# Nanobody variants against a NifU C-terminal domain protein

The target is the NIF system FeS cluster assembly NifU C-terminal domain-containing protein.

Target sequence: MNAPASSRTSSHDARAQRLERIREVVDARVRPDLNADGGDVEVVGIDEDDIVQIRLLGACQGCVSSVHTTTMLVEKAVKAEVPEVRFLEAIP

Starting nanobody, numbered sequentially rather than by an antibody scheme: QLQLVESGGGLVQAGGSLRLSCTASGSLAVMGWFRQGPGKEREFVAVITVDDGYTYYVDSVKGRFTISRDNAKNTLYLQMNSLKSEDTAVYYCAASRRLYVLPSYWGKGTRVTVSS

Folding the sequences together gives this model.
């Protein structure tokens, strides 16, 4: 990529790049912990307000500790690497 | 087997303070407090991450409760100030060896009774 190409980056491309970074963070830092206990996580998307939707899957879905607690911890990890994110929300 | 042992519960008048403790027998990634009031479901109160001390609270206790941890003693604390009758509950220490799965382990609980 050269300087003219970087000046053509759209807000859609910037959001797609943030989503890719978010997936990398989740894959590297979060998913292994969830997988070890029979769970998984899906990064569903990022909207135009920089709110990220995730879905907790498997055994983690049924944990007494709640989706809220896990979502807040994932949000902390994501914001450390992608500070543009406003917050995460878990969806069914 | 990992063990969590709570202490510090008791009877206190509204507006008073208590400090709960929970000593763990092994390595953990995240610890927290849950509570179960009379006739209610067990609910989340607060969580702390072991490595970096990140904390989060349920809205009803923000500004009144402080979760903290002594890494050297492997001990979790809950400082409860400005107690209300609604805070009456059995308080449970909870923990996990994995950061994003909570709780995997529970203590037996310590009773807190707030009288008016």
């Amino acid at each position: 990529m050269n300087a003219p190409a970087s000046s053509r980056t759209s807000s859609h491309d910037a959001r797609a790049q943030r989503l890719e970074r978010i997936r990398e963070v989740v894959d590297a830092r979060v998913r292994p912990d969830l997988n070890a206990d029979g769970g998984d996580v899906e990064v569903v998307g990022i909207d135009e307000d920089d709110i990220v939707q995730i879905r907790l899957l498997g055994a983690c879905q049924g944990c007494v500790s709640s989706v809220h607690t896990t979502t807040m911890l994932v949000e902390k990890a994501v914001k450390a690497e992608v500070p543009e994110v406003r917050f995460l929300e878990a969806i069914p | 087997q990992l063990q969590l042992v709570e202490s510090g519960g008791g009877l206190v008048q509204a507006g008073g303070s208590l400090r709960l403790s929970c000593t763990a027998s092994g390595s953990l990634a995240v610890m927290g407090w849950f509570r179960q009031g009379p006739g209610k479901e067990r609910e989340f109160v607060a969580v702390i991450t072991v490595d970096d001390g990140y904390t989060y609270y349920v809205d009803s206790v923000k500004g009144r409760f402080t979760i903290s941890r002594d890494n050297a003693k492997n001990t979790l604390y809950l400082q409860m100030n400005s107690l209300k009758s609604e805070d009456t509950a059995v308080y449970y220490c909870a923990a996990s060896r994995r950061l994003y799965v909570l709780p995997s382990y529970w203590g037996k609980g310590t009773r807190v009774t707030v009288s008016s």

All structures and binding effects described here are inferred by computation, not observed in experiments.

## Candidate 1: Val47→Thr/Arg98→Tyr

In the starting binder, Val47 has no consistent target contact, while Arg98 lies against the target's Asp33 and Ala36. Changing them to threonine and tyrosine is predicted to be deleterious. No reliable binding pose emerges. Losing a positive charge beside an acidic stretch of helix could be responsible, but the effects of the two edits cannot be separated.

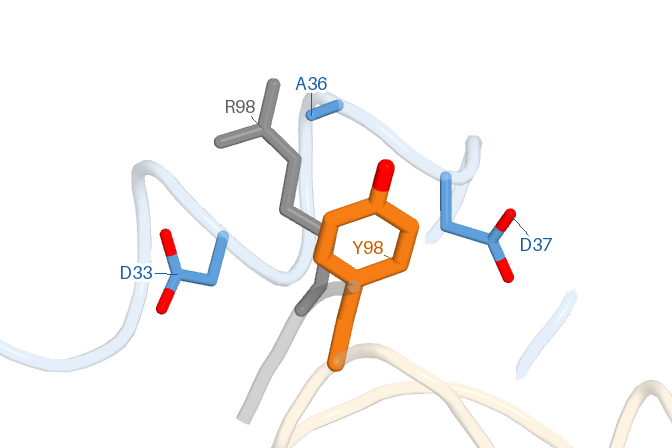
Arg98→Tyr, with the old side chain in gray, the new one in orange, and target residues Asp33, Ala36 and Asp37 in blue. Each close-up shows one of several predicted models, with close polar atoms joined by dashes; the description keeps to bonds found in a majority of the models.

## Candidate 2: Ser104→Phe

Binder Ser104, which only grazes target Asp37, becomes a large aromatic residue. The predicted effect is deleterious, and the nanobody cannot be placed on the target with confidence. The loop may lack room for a ring in its present form.

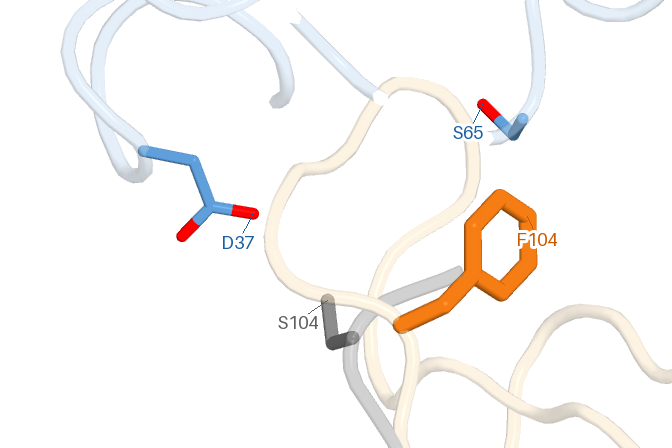
Ser104→Phe overlaid on the earlier design's pose, with target Asp37 and Ser65.

## Candidate 3: Val101→Ser

Serine replaces binder Val101, which rests against target Leu34 and Asp37. This edit is predicted to be neutral and is not kept.

Ser101 hydrogen-bonds to target Asp37 and the backbone of Asp33, and its own backbone bonds to Thr70. Binder Phe34 and Leu102 gain packing, while Tyr100 loses its backbone bond to target Thr70. The gains may simply offset the loss of that bond and of valine's nonpolar contacts.

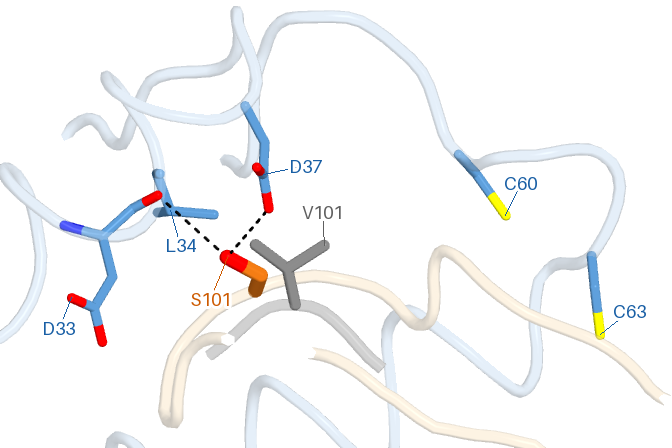
Val101→Ser with target Asp33, Leu34 and Asp37.

## Candidate 4: Leu102→Gly

Binder Leu102 sits against target Thr69, and glycine removes its side chain altogether. The prediction is neutral, so the start remains the best design so far. Gly102 just brushes target Ser66 and Thr70, and the tolerance suggests that leucine contributes little in this arrangement.

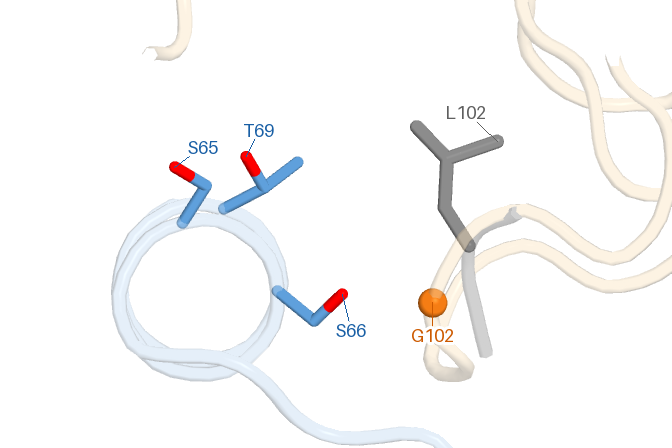
Leu102→Gly with target Ser65, Ser66 and Thr69.

## Candidate 5: Asp52→Glu

Binder Asp52 forms a salt bridge with target Lys76. Glutamate keeps the charge and adds one methylene group. The edit is predicted to be deleterious, leaving no trustworthy pose to inspect. Aspartate's shorter reach may matter for the bridge or for the shape of the binder's own loop.

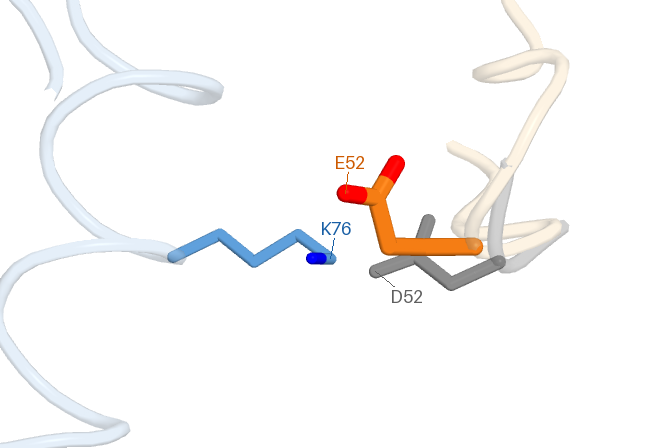
Asp52→Glu overlaid on the earlier design's pose, with target Lys76.

## Candidate 6: Pro103→Phe

Phenylalanine takes the place of binder Pro103, which makes only glancing contact with target Ser65. The computed effect is deleterious. With the binding pose uncertain, contacts cannot explain the result, although a broad, rigid ring may be hard to accommodate here.

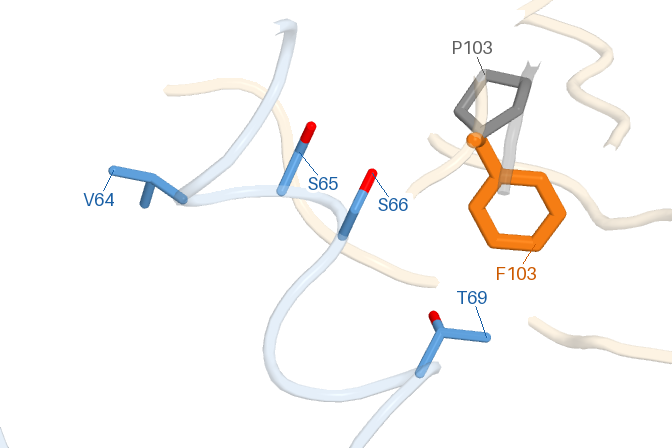
Pro103→Phe with target Val64, Ser65, Ser66 and Thr69.

## Candidate 7: Pro103→Leu

The same proline, on the fringe of target Ser65, now becomes leucine. This is predicted to be strongly beneficial, and the candidate becomes the best design so far.

Leu103 lies against target Ser66 and hydrogen-bonds to it through its backbone. Binder Val30, Phe34 and Arg42 gain contacts with target Leu73, Ser66 and Ser65, respectively, while binder Tyr100 loses its backbone bond to Thr70. Proline restricts backbone rotation and has no amide hydrogen, so replacing it may let the loop settle differently. Phenylalanine lifts those limits too, which suggests that leucine's smaller, more flexible side chain also matters.

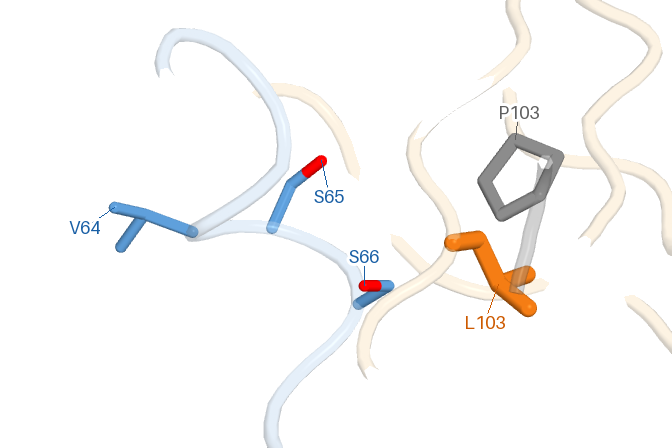
Pro103→Leu with target Val64, Ser65 and Ser66.

## Candidate 8: Tyr100→Leu

Binder Tyr100 now spans target Arg29, Val30, Asp33, Leu73, Val74 and Ala77, and its backbone bonds to Asp33. Substituting leucine is predicted to be deleterious.

Leu100 touches target Asp33, Leu34, Thr70 and Leu73. The binder also shifts, bringing its Phe44 onto target His68 and its Val47 and Thr49 onto Met72, at the expense of other contacts. Leucine probably cannot cover the space between the two target helices as the aromatic ring does.

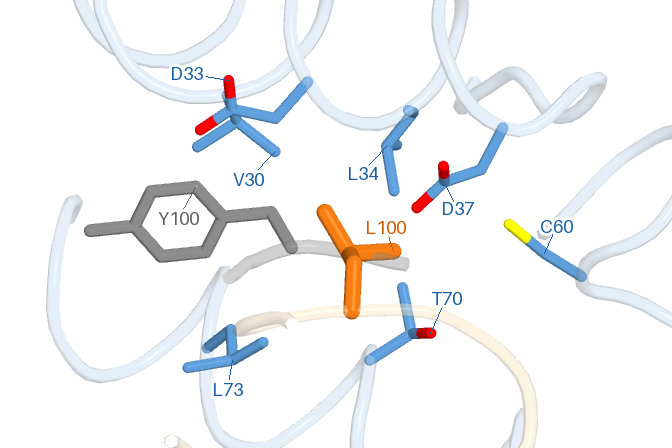
Tyr100→Leu with target Val30, Asp33, Leu34, Thr70 and Leu73.

## Candidate 9: Leu102→Glu

In the best design so far, binder Leu102 meets target Cys63 and Val67. Introducing glutamate has a deleterious predicted effect. Glu102 retains Cys63 but loses Val67, and the binder changes position. A carboxylate is costly to strip of water, and this largely nonpolar spot seems to offer nothing in return.

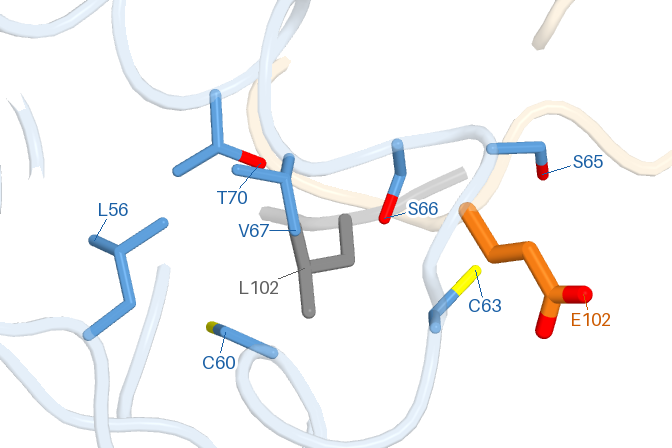
Leu102→Glu with target Leu56, Cys60, Cys63 and Val67.

## Candidate 10: Tyr56→Ile/Val101→Ser

Binder Tyr56 touches target Met72. Binder Val101 lies against Asp33, Leu34 and Asp37, with a backbone bond to Thr70. Together, isoleucine and serine are predicted to be beneficial, and both are carried forward.

Ile56 stays on Met72, while Ser101 keeps the Thr70 bond and adds hydrogen bonds to target Asp37 and the Asp33 backbone. Binder Phe44 also gains target Thr69 and Met72. A small hydroxyl-bearing residue plausibly suits the acidic patch, and a smaller residue at 56 may allow a closer approach. Neither edit can claim the credit, since serine alone is neutral in the starting design and isoleucine is not tested alone.

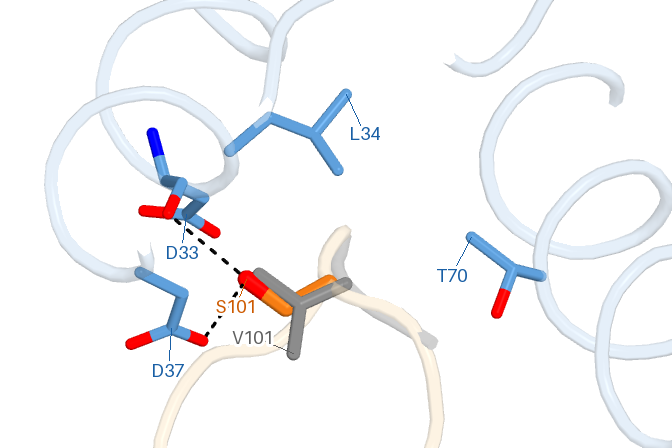
Val101→Ser with target Asp33, Leu34, Asp37 and Thr70.

## Candidate 11: Ser101→Thr

Threonine adds a methyl group to binder Ser101, the hydrogen-bond partner of target Asp33, Asp37 and Thr70. The change is predicted to be deleterious. Thr101 keeps the latter two bonds and presses against Asp37, but loses the bond to the Asp33 backbone. Branching may restrict where the hydroxyl can point.

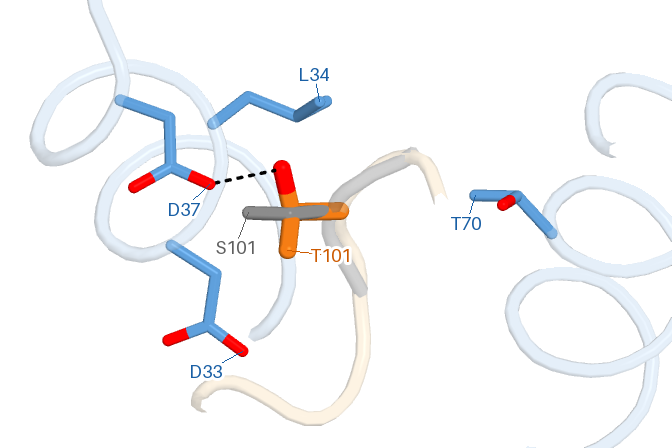
Ser101→Thr with target Asp33, Leu34, Asp37 and Thr70.

## Candidate 12: Ser104→Phe

Binder Ser104 now lightly touches target Cys60 and Cys63. In this setting, phenylalanine is predicted to be beneficial, and it joins the best design so far.

Phe104 rests on target Ser66 and Thr69 and makes a backbone-to-backbone hydrogen bond with Gln61. Among other rearrangements, binder Leu102 reaches target Leu56, while binder Phe44 trades Thr69 for His68. The same edit is deleterious in candidate 2, so the intervening edits have probably repositioned the loop to give the ring a surface to lie on.

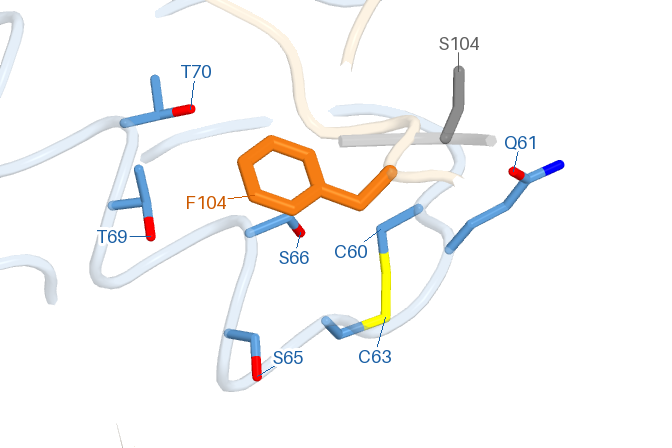
Ser104→Phe with target Cys60, Gln61, Cys63, Ser66 and Thr69.

## Candidate 13: Ile56→Leu

Binder Ile56, which contacts target Met72, is exchanged for its isomer leucine. The predicted result is neutral, and isoleucine stays. Leu56 meets the same methionine, whose flexible side chain can presumably adapt to either branching pattern.

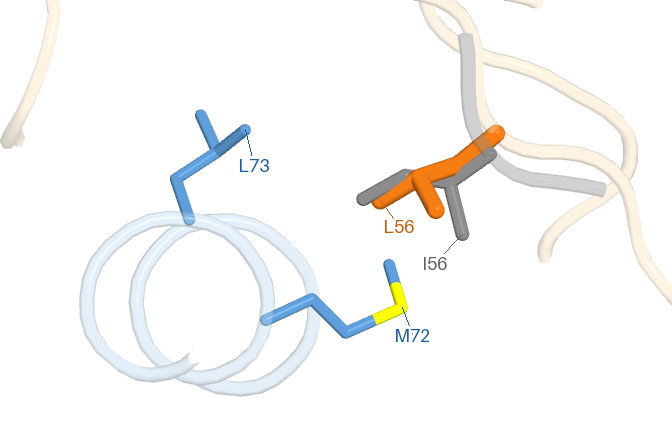
Ile56→Leu with target Met72 and Leu73.

## Candidate 14: Phe104→Thr

Threonine replaces binder Phe104, which covers target Ser66 and Thr69 and bonds to the Gln61 backbone. This edit is predicted to be deleterious. Thr104 contacts only target Cys63. Binder Leu102 also loses target Leu56, and the Asp52 salt bridge to target Lys76 disappears. Some packing appears elsewhere, but the spread of the losses suggests that the ring helps position the wider interface.

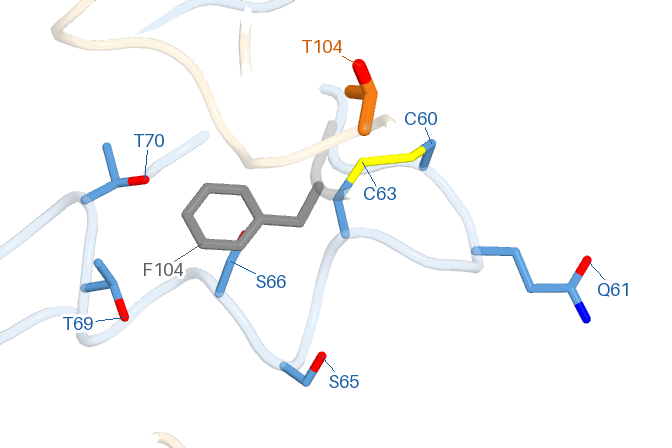
Phe104→Thr with target Gln61, Cys63, Ser66 and Thr69.

## Candidate 15: Leu102→Gly

Binder Leu102 now nestles among target Leu56, Cys60, Ser66 and Val67, while its backbone bonds to Gln61 and Ser66. Reducing it to glycine is predicted to be strongly deleterious.

Gly102 keeps only the Ser66 bond. Its neighbors suffer too, with Leu103 losing target Cys60 and Phe104 losing its Gln61 bond. A side chain that seems dispensable in candidate 4 has apparently become an anchor, and glycine probably both empties the pocket and loosens the loop.

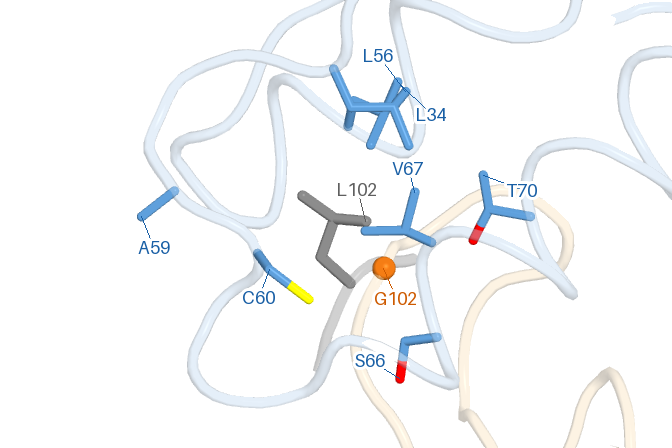
Leu102→Gly with target Leu56, Cys60, Ser66 and Val67.

## Candidate 16: Tyr105→Thr

Binder Tyr105, which just skims target Gln61, becomes threonine. The modelled effect is deleterious. Thr105 has no lasting target contact, binder Phe104 loses its Gln61 bond, and binder Val30 and Trp106 part from target Leu73 and Ser65. The tyrosine may support the loop's shape despite contributing little direct contact.

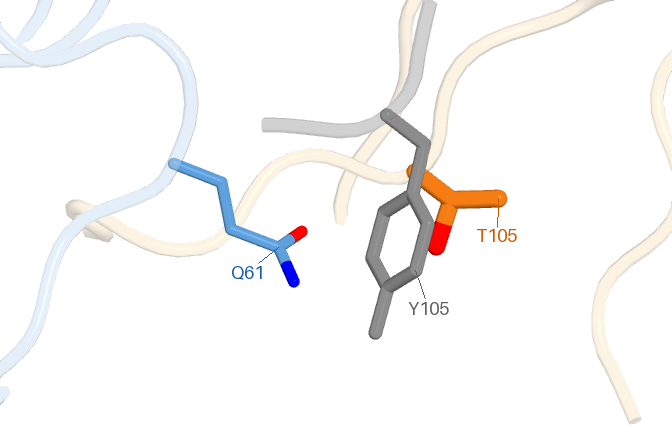
Tyr105→Thr with target Gln61.

## Candidate 17: Ser101→Val/Leu102→Gly

Binder Ser101 currently bonds to target Asp37 and Thr70, and binder Leu102 occupies the pocket of Leu56, Cys60, Ser66 and Val67. Replacing them with valine and glycine is predicted to be strongly deleterious.

Val101 keeps the backbone bond to Thr70 and touches target Leu34 and Asp37, but has no hydroxyl to offer. Gly102 makes only faint contacts, and binder Leu103 and Phe104 again lose interactions. Glycine alone has a similarly large effect in candidate 15, so it could account for this result without any penalty from valine.

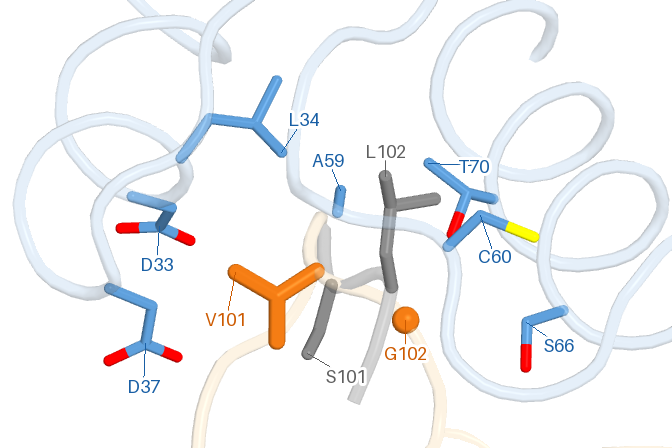
Ser101→Val/Leu102→Gly with target Leu34, Asp37, Ala59, Ser66 and Thr70.

## What the predictions favor

The best design overall is candidate 12, carrying Tyr56→Ile/Val101→Ser/Pro103→Leu/Ser104→Phe. Relative to the start, this combination is predicted to be strongly beneficial, and its interface is modelled with confidence.

Final sequence: QLQLVESGGGLVQAGGSLRLSCTASGSLAVMGWFRQGPGKEREFVAVITVDDGYTIYVDSVKGRFTISRDNAKNTLYLQMNSLKSEDTAVYYCAASRRLYSLLFYWGKGTRVTVSS

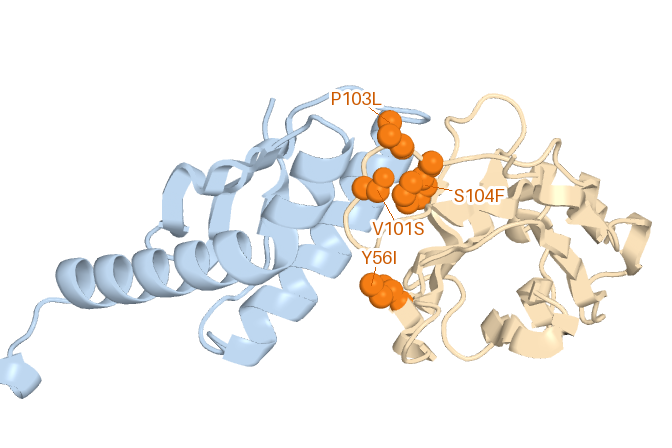
The final complex, with the target in pale blue, the binder in pale orange, and side chains that differ from the start as orange spheres.

Binder positions 98 to 104 carry most of the modelled interface. Facing the target's acidic Asp33 and Asp37, the predictions favor a small hydrogen-bond donor at 101 and, less certainly, a positive charge at 98. An aromatic residue at 100 bridges the two helices. Toward the target loop around Cys60 and Gln61, they favor leucine at both 102 and 103 and phenylalanine at 104, apparently supported by Tyr105. The preferences at 102 and 104 emerge only once other edits are in place. Farther out, binder Asp52 pairs with target Lys76, and either isoleucine or leucine at binder position 56 suits target Met72.

The predictions argue against glycine or a negative charge at 102 in the final loop, proline or phenylalanine at 103, and threonine at 101. They also disfavor lengthening Asp52 or trading the rings at 100, 104 and 105 for smaller side chains.